Shaping a nanobody against a bacterial DUF7336 protein

A lone tyrosine is the only aromatic residue at this site on a bacterial DUF7336 domain-containing protein. It lies on a strand, in a surface of strands, loop and helix that mixes hydrophobic and polar side chains.

The target sequence is MNKVYTLSHKHTFEDEHIDEKLIGVFSSKDEALNELENYKKLEGFRDYLGGFYIQECVIDKIDNSVLNELIKTLQSDLLA

The starting nanobody is EVQLVESGGGLVQAGGSLRLSCVASGINFRFYFMAWYRQPPGNERDWVATIARQRPNYADSVKGRFTVSRDNAKNTLYLQMNSLEPEDTATYYCWDLQHNIWGQGTLVTVSS

Predicted structure:
């Protein structure tokens, strides 16, 4: 059974619209926490620290090669 | 509350085509990784396809026949199913990795 950890940031603006971003997908919670610490310092995030959250996701029926490709693809796409 | 709602299922003859939709509602956000799974009657839920932003991947059994795509402006994930076979009969579900949520499913029945 494969599982991953997502790091996301949710910001609710004054007009109540919501901007939610997926920051990364990680194979361990510790990796997600380390990246969270880096993102706390960035403009757009440092003033909204309460918006960060990490979630454990169990991924059934996807083998490790597909999961690794997912992680690589998401990292490349998030940098764009 | 975030919800995924599948639609487009139905009865179709072998060799036919269907297009499934999965609409996300509740929060405006970008879907970065989504997947289609299916559950044949009396069997376990099986992976069909994933899309990570713009890069799709497919299970071998559907490759060349199914196409996953999405329209981020409409918060909608699509599954185009061509050359359907009776073995494709299943309830089809969409899944959102970021929120780890599933839709309620849409039934596809392929008759011979």
């Amino acid at each position: 059974m494969n599982k991953v950890y997502t790091l996301s940031h949710k910001h609710t603006f004054e007009d109540e619209h919501i901007d939610e971003k997926l920051i990364g997908v990680f194979s361990s919670k510790d990796e997600a926490l380390n990246e969270l610490e880096n993102y706390k310092k960035l403009e757009g995030f440092r003033d909204y620290l309460g918006g960060f959250y990490i979630q454990e996701c169990v991924i059934d029926k996807i083998d490790n090669s597909v999961l690794n490709e997912l992680i690589k693809t998401l990292q490349s796409d998030l940098l764009a | 509350e975030v919800q995924l709602v599948e639609s487009g299922g139905g009865l179709v003859q072998a060799g036919g085509s269907l297009r499934l939709s999965c609409v996300a509602s509740g929060i405006n956000f970008r879907f970065y990784f989504m997947a289609w799974y299916r559950q044949p009657p009396g069997n376990e839920r099986d992976w069909v396809a994933t899309i990570a932003r713009q890069r799709p991947n497919y299970a071998d059994s559907v490759k060349g026949r199914f196409t996953v795509s999405r329209d981020n402006a409409k918060n909608t994930l699509y599954l185009q199913m061509n050359s359907l076979e009776p073995e494709d009969t299943a309830t089809y579900y969409c899944w959102d990795l970021q929120h780890n949520i599933w839709g309620q499913g849409t039934l596809v029945t392929v008759s011979s």

All structures and binding outcomes here are computer predictions, with nothing measured. Numbering runs sequentially along each chain, without an antibody scheme. Residues belong to the binder unless marked as the target's, and each design is compared with its parent, the best design so far.

What happens with R55F in CDR2 and L97F in CDR3? The design scores below the parent. R55 forms a salt bridge with target E69, which phenylalanine cannot make, and L97 rests on target C57 and I59, where a ring may fit poorly. The variant has no reliable pose, so its new contacts are unknown.

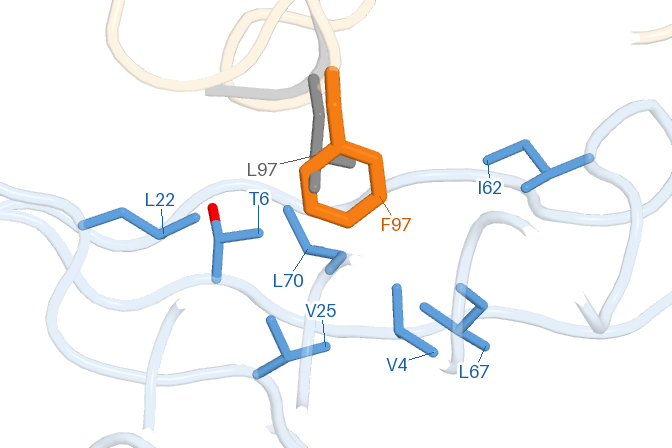
L97F is shown near target V4, T6, L22 and L70, with the old side chain gray, the new one orange and target residues blue. Here and below, any dashes link polar atoms that lie close in one sampled model; the description keeps to bonds found in a majority of the models.

How do N28V in CDR1 and R53W in CDR2 fare? The modelled interaction gets weaker. N28 only grazes target I18, while R53 lies against target D77. A bulky, neutral tryptophan may suit that acidic neighbour less well, though the model settles on no pose to show it.

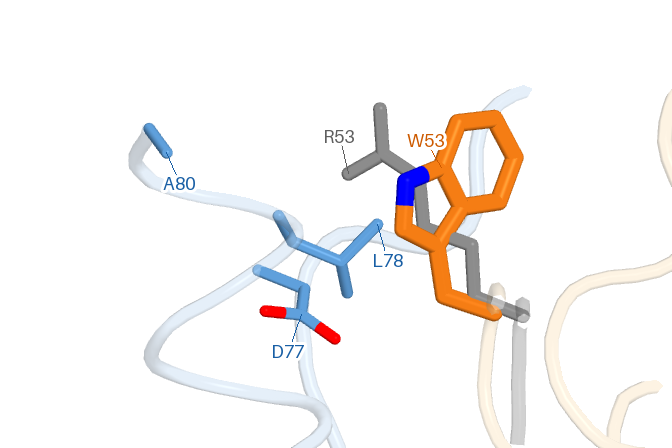
R53W is shown with target D77, L78 and A80.

What about L97I and H99L, both in CDR3? This pair scores below the parent. Isoleucine keeps position 97 hydrophobic but branches closer to the backbone, and leucine cannot replace the hydrogen bond from H99 to target E20. With the placement uncertain, either could be responsible.

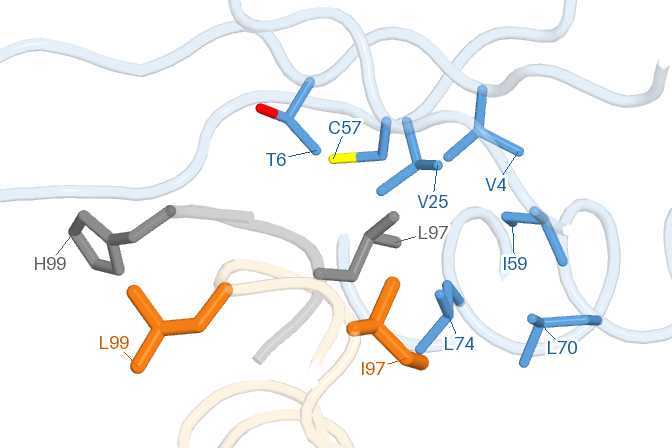
L97I and H99L appear with target V4, T6, C57 and I59.

Where do I27T in CDR1 and Q98E in CDR3 lead? They lead to a weaker modelled interaction and no dependable pose. Threonine offers less hydrophobic surface than I27 lays against target I18. Q98 hydrogen bonds to target S8 and leans on target L22; glutamate keeps its shape but loses the amide donor and adds a negative charge.

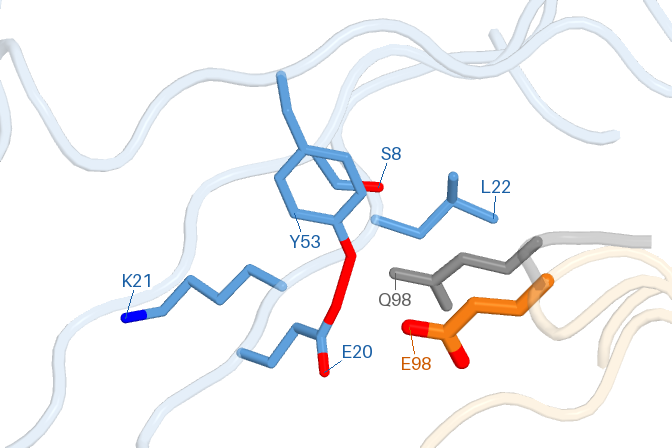
Q98E is drawn with target S8, E20, L22 and Y53.

What follows from Q54R in CDR2 with Q98N? The result ranks below the parent. Q54 has no lasting contact to lose. Asparagine keeps the amide of Q98 on a shorter stem and may fall short of target S8, although the pose is too uncertain to tell.

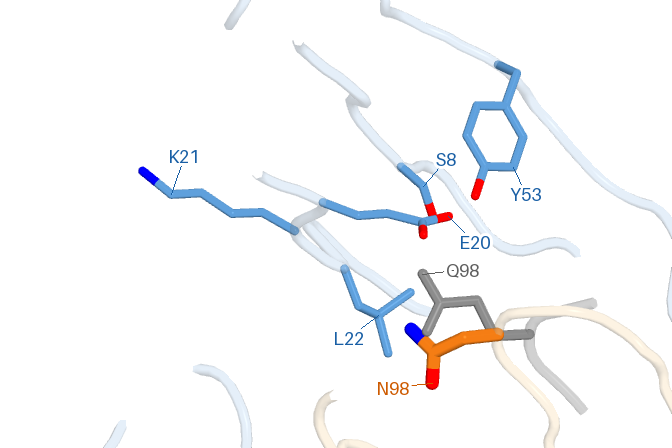
Q98N is drawn with target S8, K21, L22 and Y53.

How does Y32V in CDR1 do alongside L97F? The modelled interaction weakens. Y32 lies on target L22, which a short valine may struggle to reach, and the ring at 97 again alters the side chain facing target C57 and I59. No clear pose emerges to separate these effects.

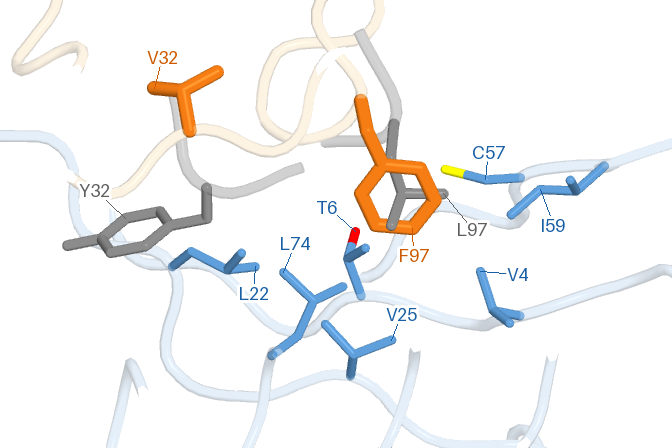
L97F and Y32V are shown near target L22, C57 and I59.

What if Y32F and F33Y in CDR1 are combined with L97D? The design scores far below the parent, with no trustworthy pose. Position 32 loses only a hydroxyl, but F33 gains one where it meets target L70 and L74, and aspartate puts a charge where L97 meets target I59. Polar groups in these hydrophobic places would shed water for little return, a plausible cause of the drop.

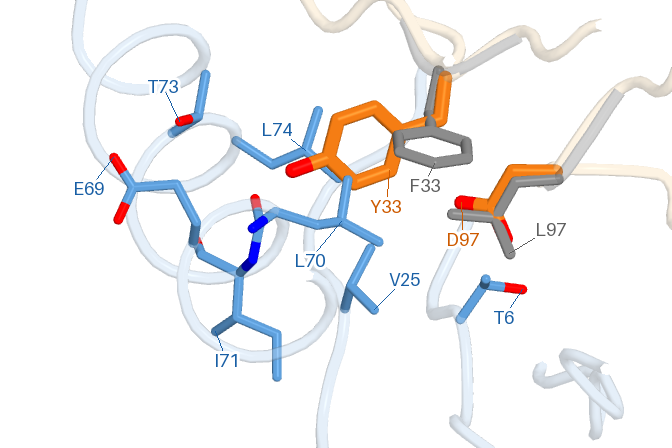
L97D and F33Y are laid onto the parent's pose, with target T6, V25, L70 and L74.

What do R30Y in CDR1 and R53G do together? The design scores about level with the parent. Y30 settles against target E20, which arginine only brushed, while G53 gives up most of the contact with target D77. Elsewhere T50 and N57 meet target L70, and I27 leaves target I18. Gains and losses may cancel, and the parent stays.

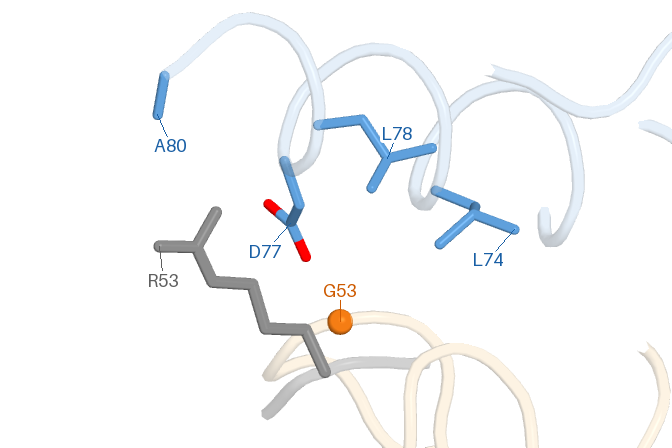
R53G is shown with target L74, D77 and L78.

How about F31L in CDR1 with R55V and Q98L? The modelled interaction gets weaker. F31 has no steady partner, but the other substitutions remove the groups that pair with target E69 and S8. Those losses may matter, though the variant cannot be placed with confidence.

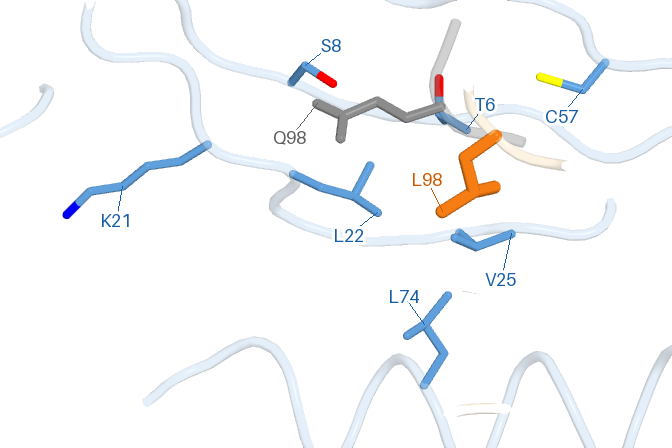
Q98L appears with target T6, S8, K21 and L22.

What comes of R53K, R55K and N57W, all in CDR2? The design scores above the parent and becomes the new one. The pose shifts. K53 forms a salt bridge with target D77, hydrogen bonds to the backbone of target I23 and lies along target L22 and L74. K55 gives up the bridge to target E69 and just brushes target T73.

Where N57 hardly reached target E69, W57 spreads over target V66, L70, T73 and L74. A broad ring suits this largely hydrophobic helix face, though the credit cannot be divided among the substitutions. F33 also gains target I59, while I27 loses target I18 and framework D60 comes near the like charge of target D63.

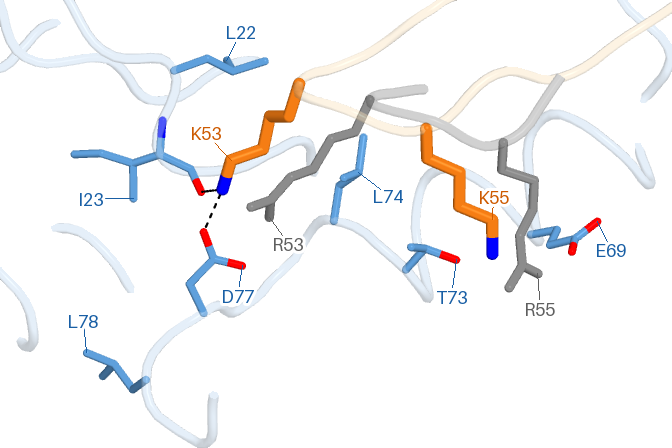
R53K and R55K are shown with target L22, I23, E69, T73 and D77.

How does this parent respond to F33L, K53F and H99L? The modelled interaction becomes far weaker, and no firm pose remains. F33 sits among target V4, T6, L22, I59 and L70, a space leucine may underfill. The other substitutions remove the salt bridge and backbone hydrogen bond of K53, and the hydrogen bond from H99 to target E20.

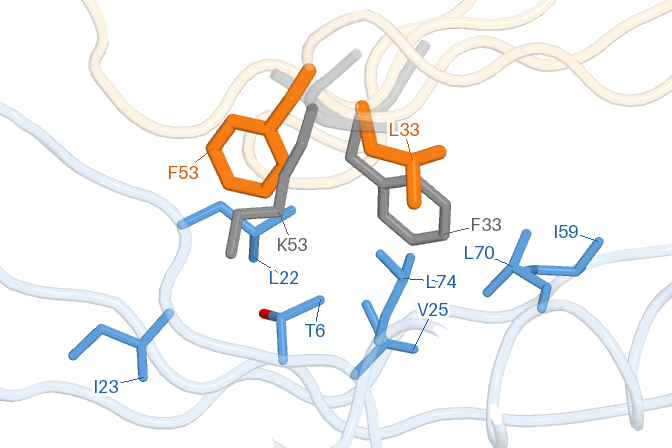
K53F and F33L are laid onto the parent's pose, with target L22, I23, I59 and L70.

What about F33Y, W57N and Q98L? These score far below the parent. Tyrosine brings a hydroxyl into mostly hydrophobic surroundings, asparagine takes the large ring off the target helix, and leucine cannot copy the hydrogen bonds from Q98 to target S8 and Y53. Each is a plausible cost, with no settled pose to distinguish them.

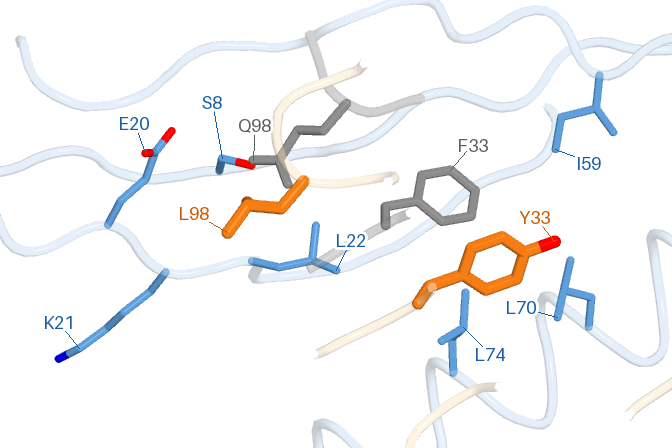
F33Y and Q98L appear with target S8, L22, I59 and L70.

What happens with N28S and, in CDR3, W95N? The modelled interaction gets stronger, and both carry forward. S28 touches target I18 more lightly than N28 did. W95, which in the parent only grazes target V58, gives way to an asparagine with no regular partner, while framework W47 gains contact with target K61. These small changes do not clearly explain the gain.

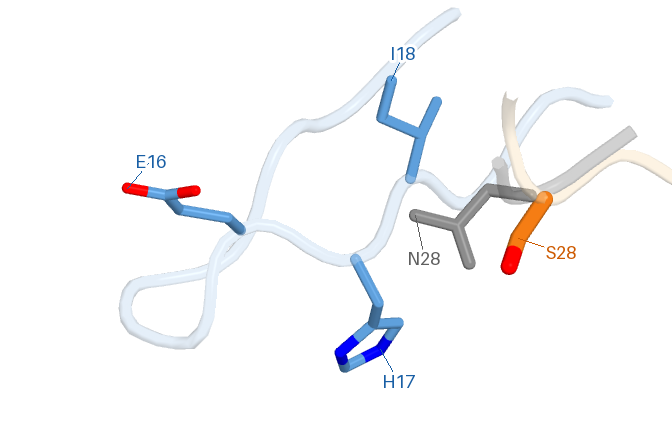
N28S is drawn with target E16, H17 and I18.

Where do Y32E and L97G take the design? It falls below the parent. Y32 covers target E20, K21 and L22, whereas E32 keeps only target L22, adding a hydrogen bond to its backbone. G97 loses the hold of leucine on target I59 and merely skims target C57. The lost packing probably outweighs the new bond.

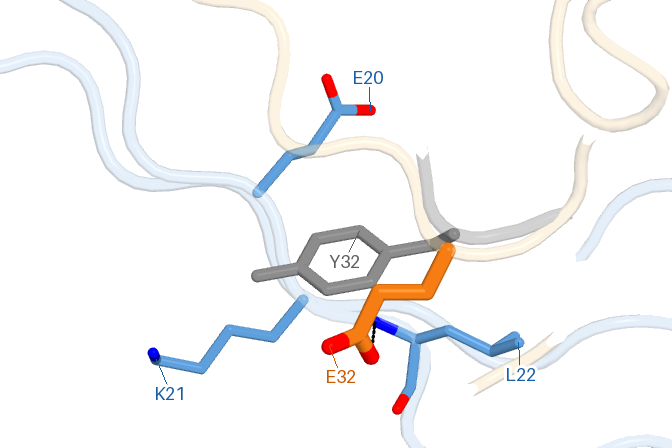
Y32E is shown with target E20, K21 and L22.

How do R30K and H99D fare? The modelled interaction gets much weaker. R30 has no steady contact, and lysine keeps its charge. H99 now only brushes target E20 and Y53, but aspartate there would put one acid near another. Repulsion is a reasonable guess, unconfirmed because the pose is uncertain.

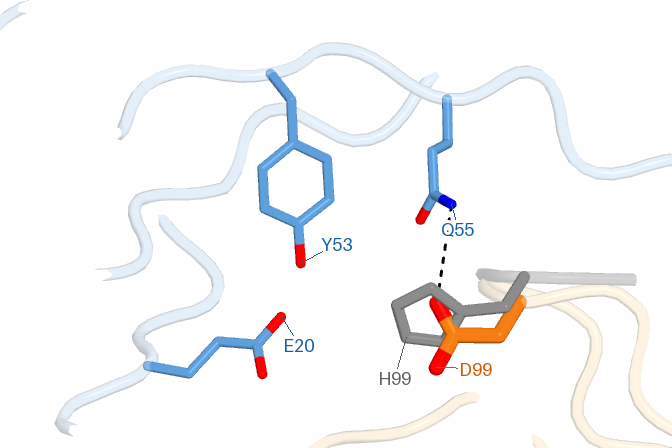
H99D is shown with target E20, Y53 and Q55.

What do F29Y and Y32M in CDR1 bring? The design scores above the parent and replaces it. Y29 loses the faint touch of F29 on target E20, and M32 covers target E20, K21 and L22 just as tyrosine did. A long, flexible, neutral side chain may follow this strand more closely, but the contacts alone do not explain the improvement.

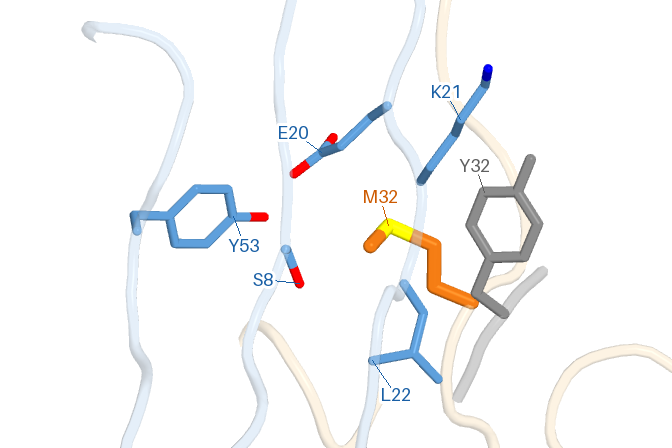
Y32M is drawn with target S8, E20, K21, L22 and Y53.

That design is the best overall, carrying N28S, F29Y, Y32M, R53K, R55K, N57W and W95N. It scores far above the start, and its predicted interface is moderately confident.

Its sequence is EVQLVESGGGLVQAGGSLRLSCVASGISYRFMFMAWYRQPPGNERDWVATIAKQKPWYADSVKGRFTVSRDNAKNTLYLQMNSLEPEDTATYYCNDLQHNIWGQGTLVTVSS

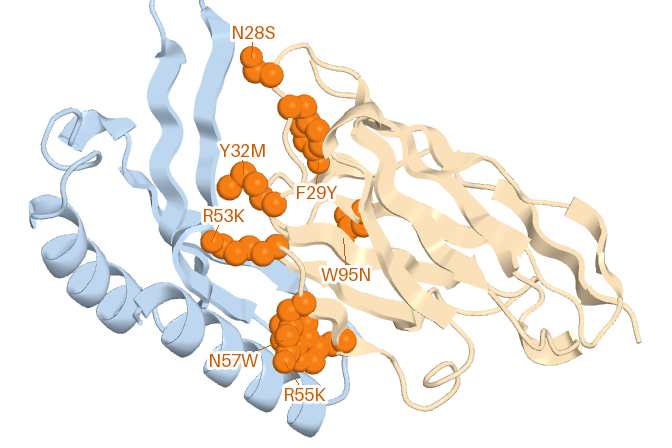
The final complex shows the target in pale blue, the binder in pale orange and side chains that differ from the start as orange spheres.

For this target, the predictions favor a hydrophobic centre: F33 against target V4, T6, C57 and L70, L97 and T50 on target I59, and a broad ring such as W57 across target V66, L70, T73 and L74. Around it they favor methionine at 32 along target E20 to L22, lysines at 53 and 55 beside target L22 and T73, and glutamine at 98, hydrogen bonding to target T6, S8 and Y53. The framework holds the target loop, with Y37 bonding to the backbone of target D60, E44 pairing with target K61, and W47 on target K61, I62 and V66.

The predictions disfavor designs that replace F33, L97, Q98 or H99, even conservatively, or that put a large aromatic at 53 or an acid at 32. Since every substitution came with others, these are preferences inferred from combinations.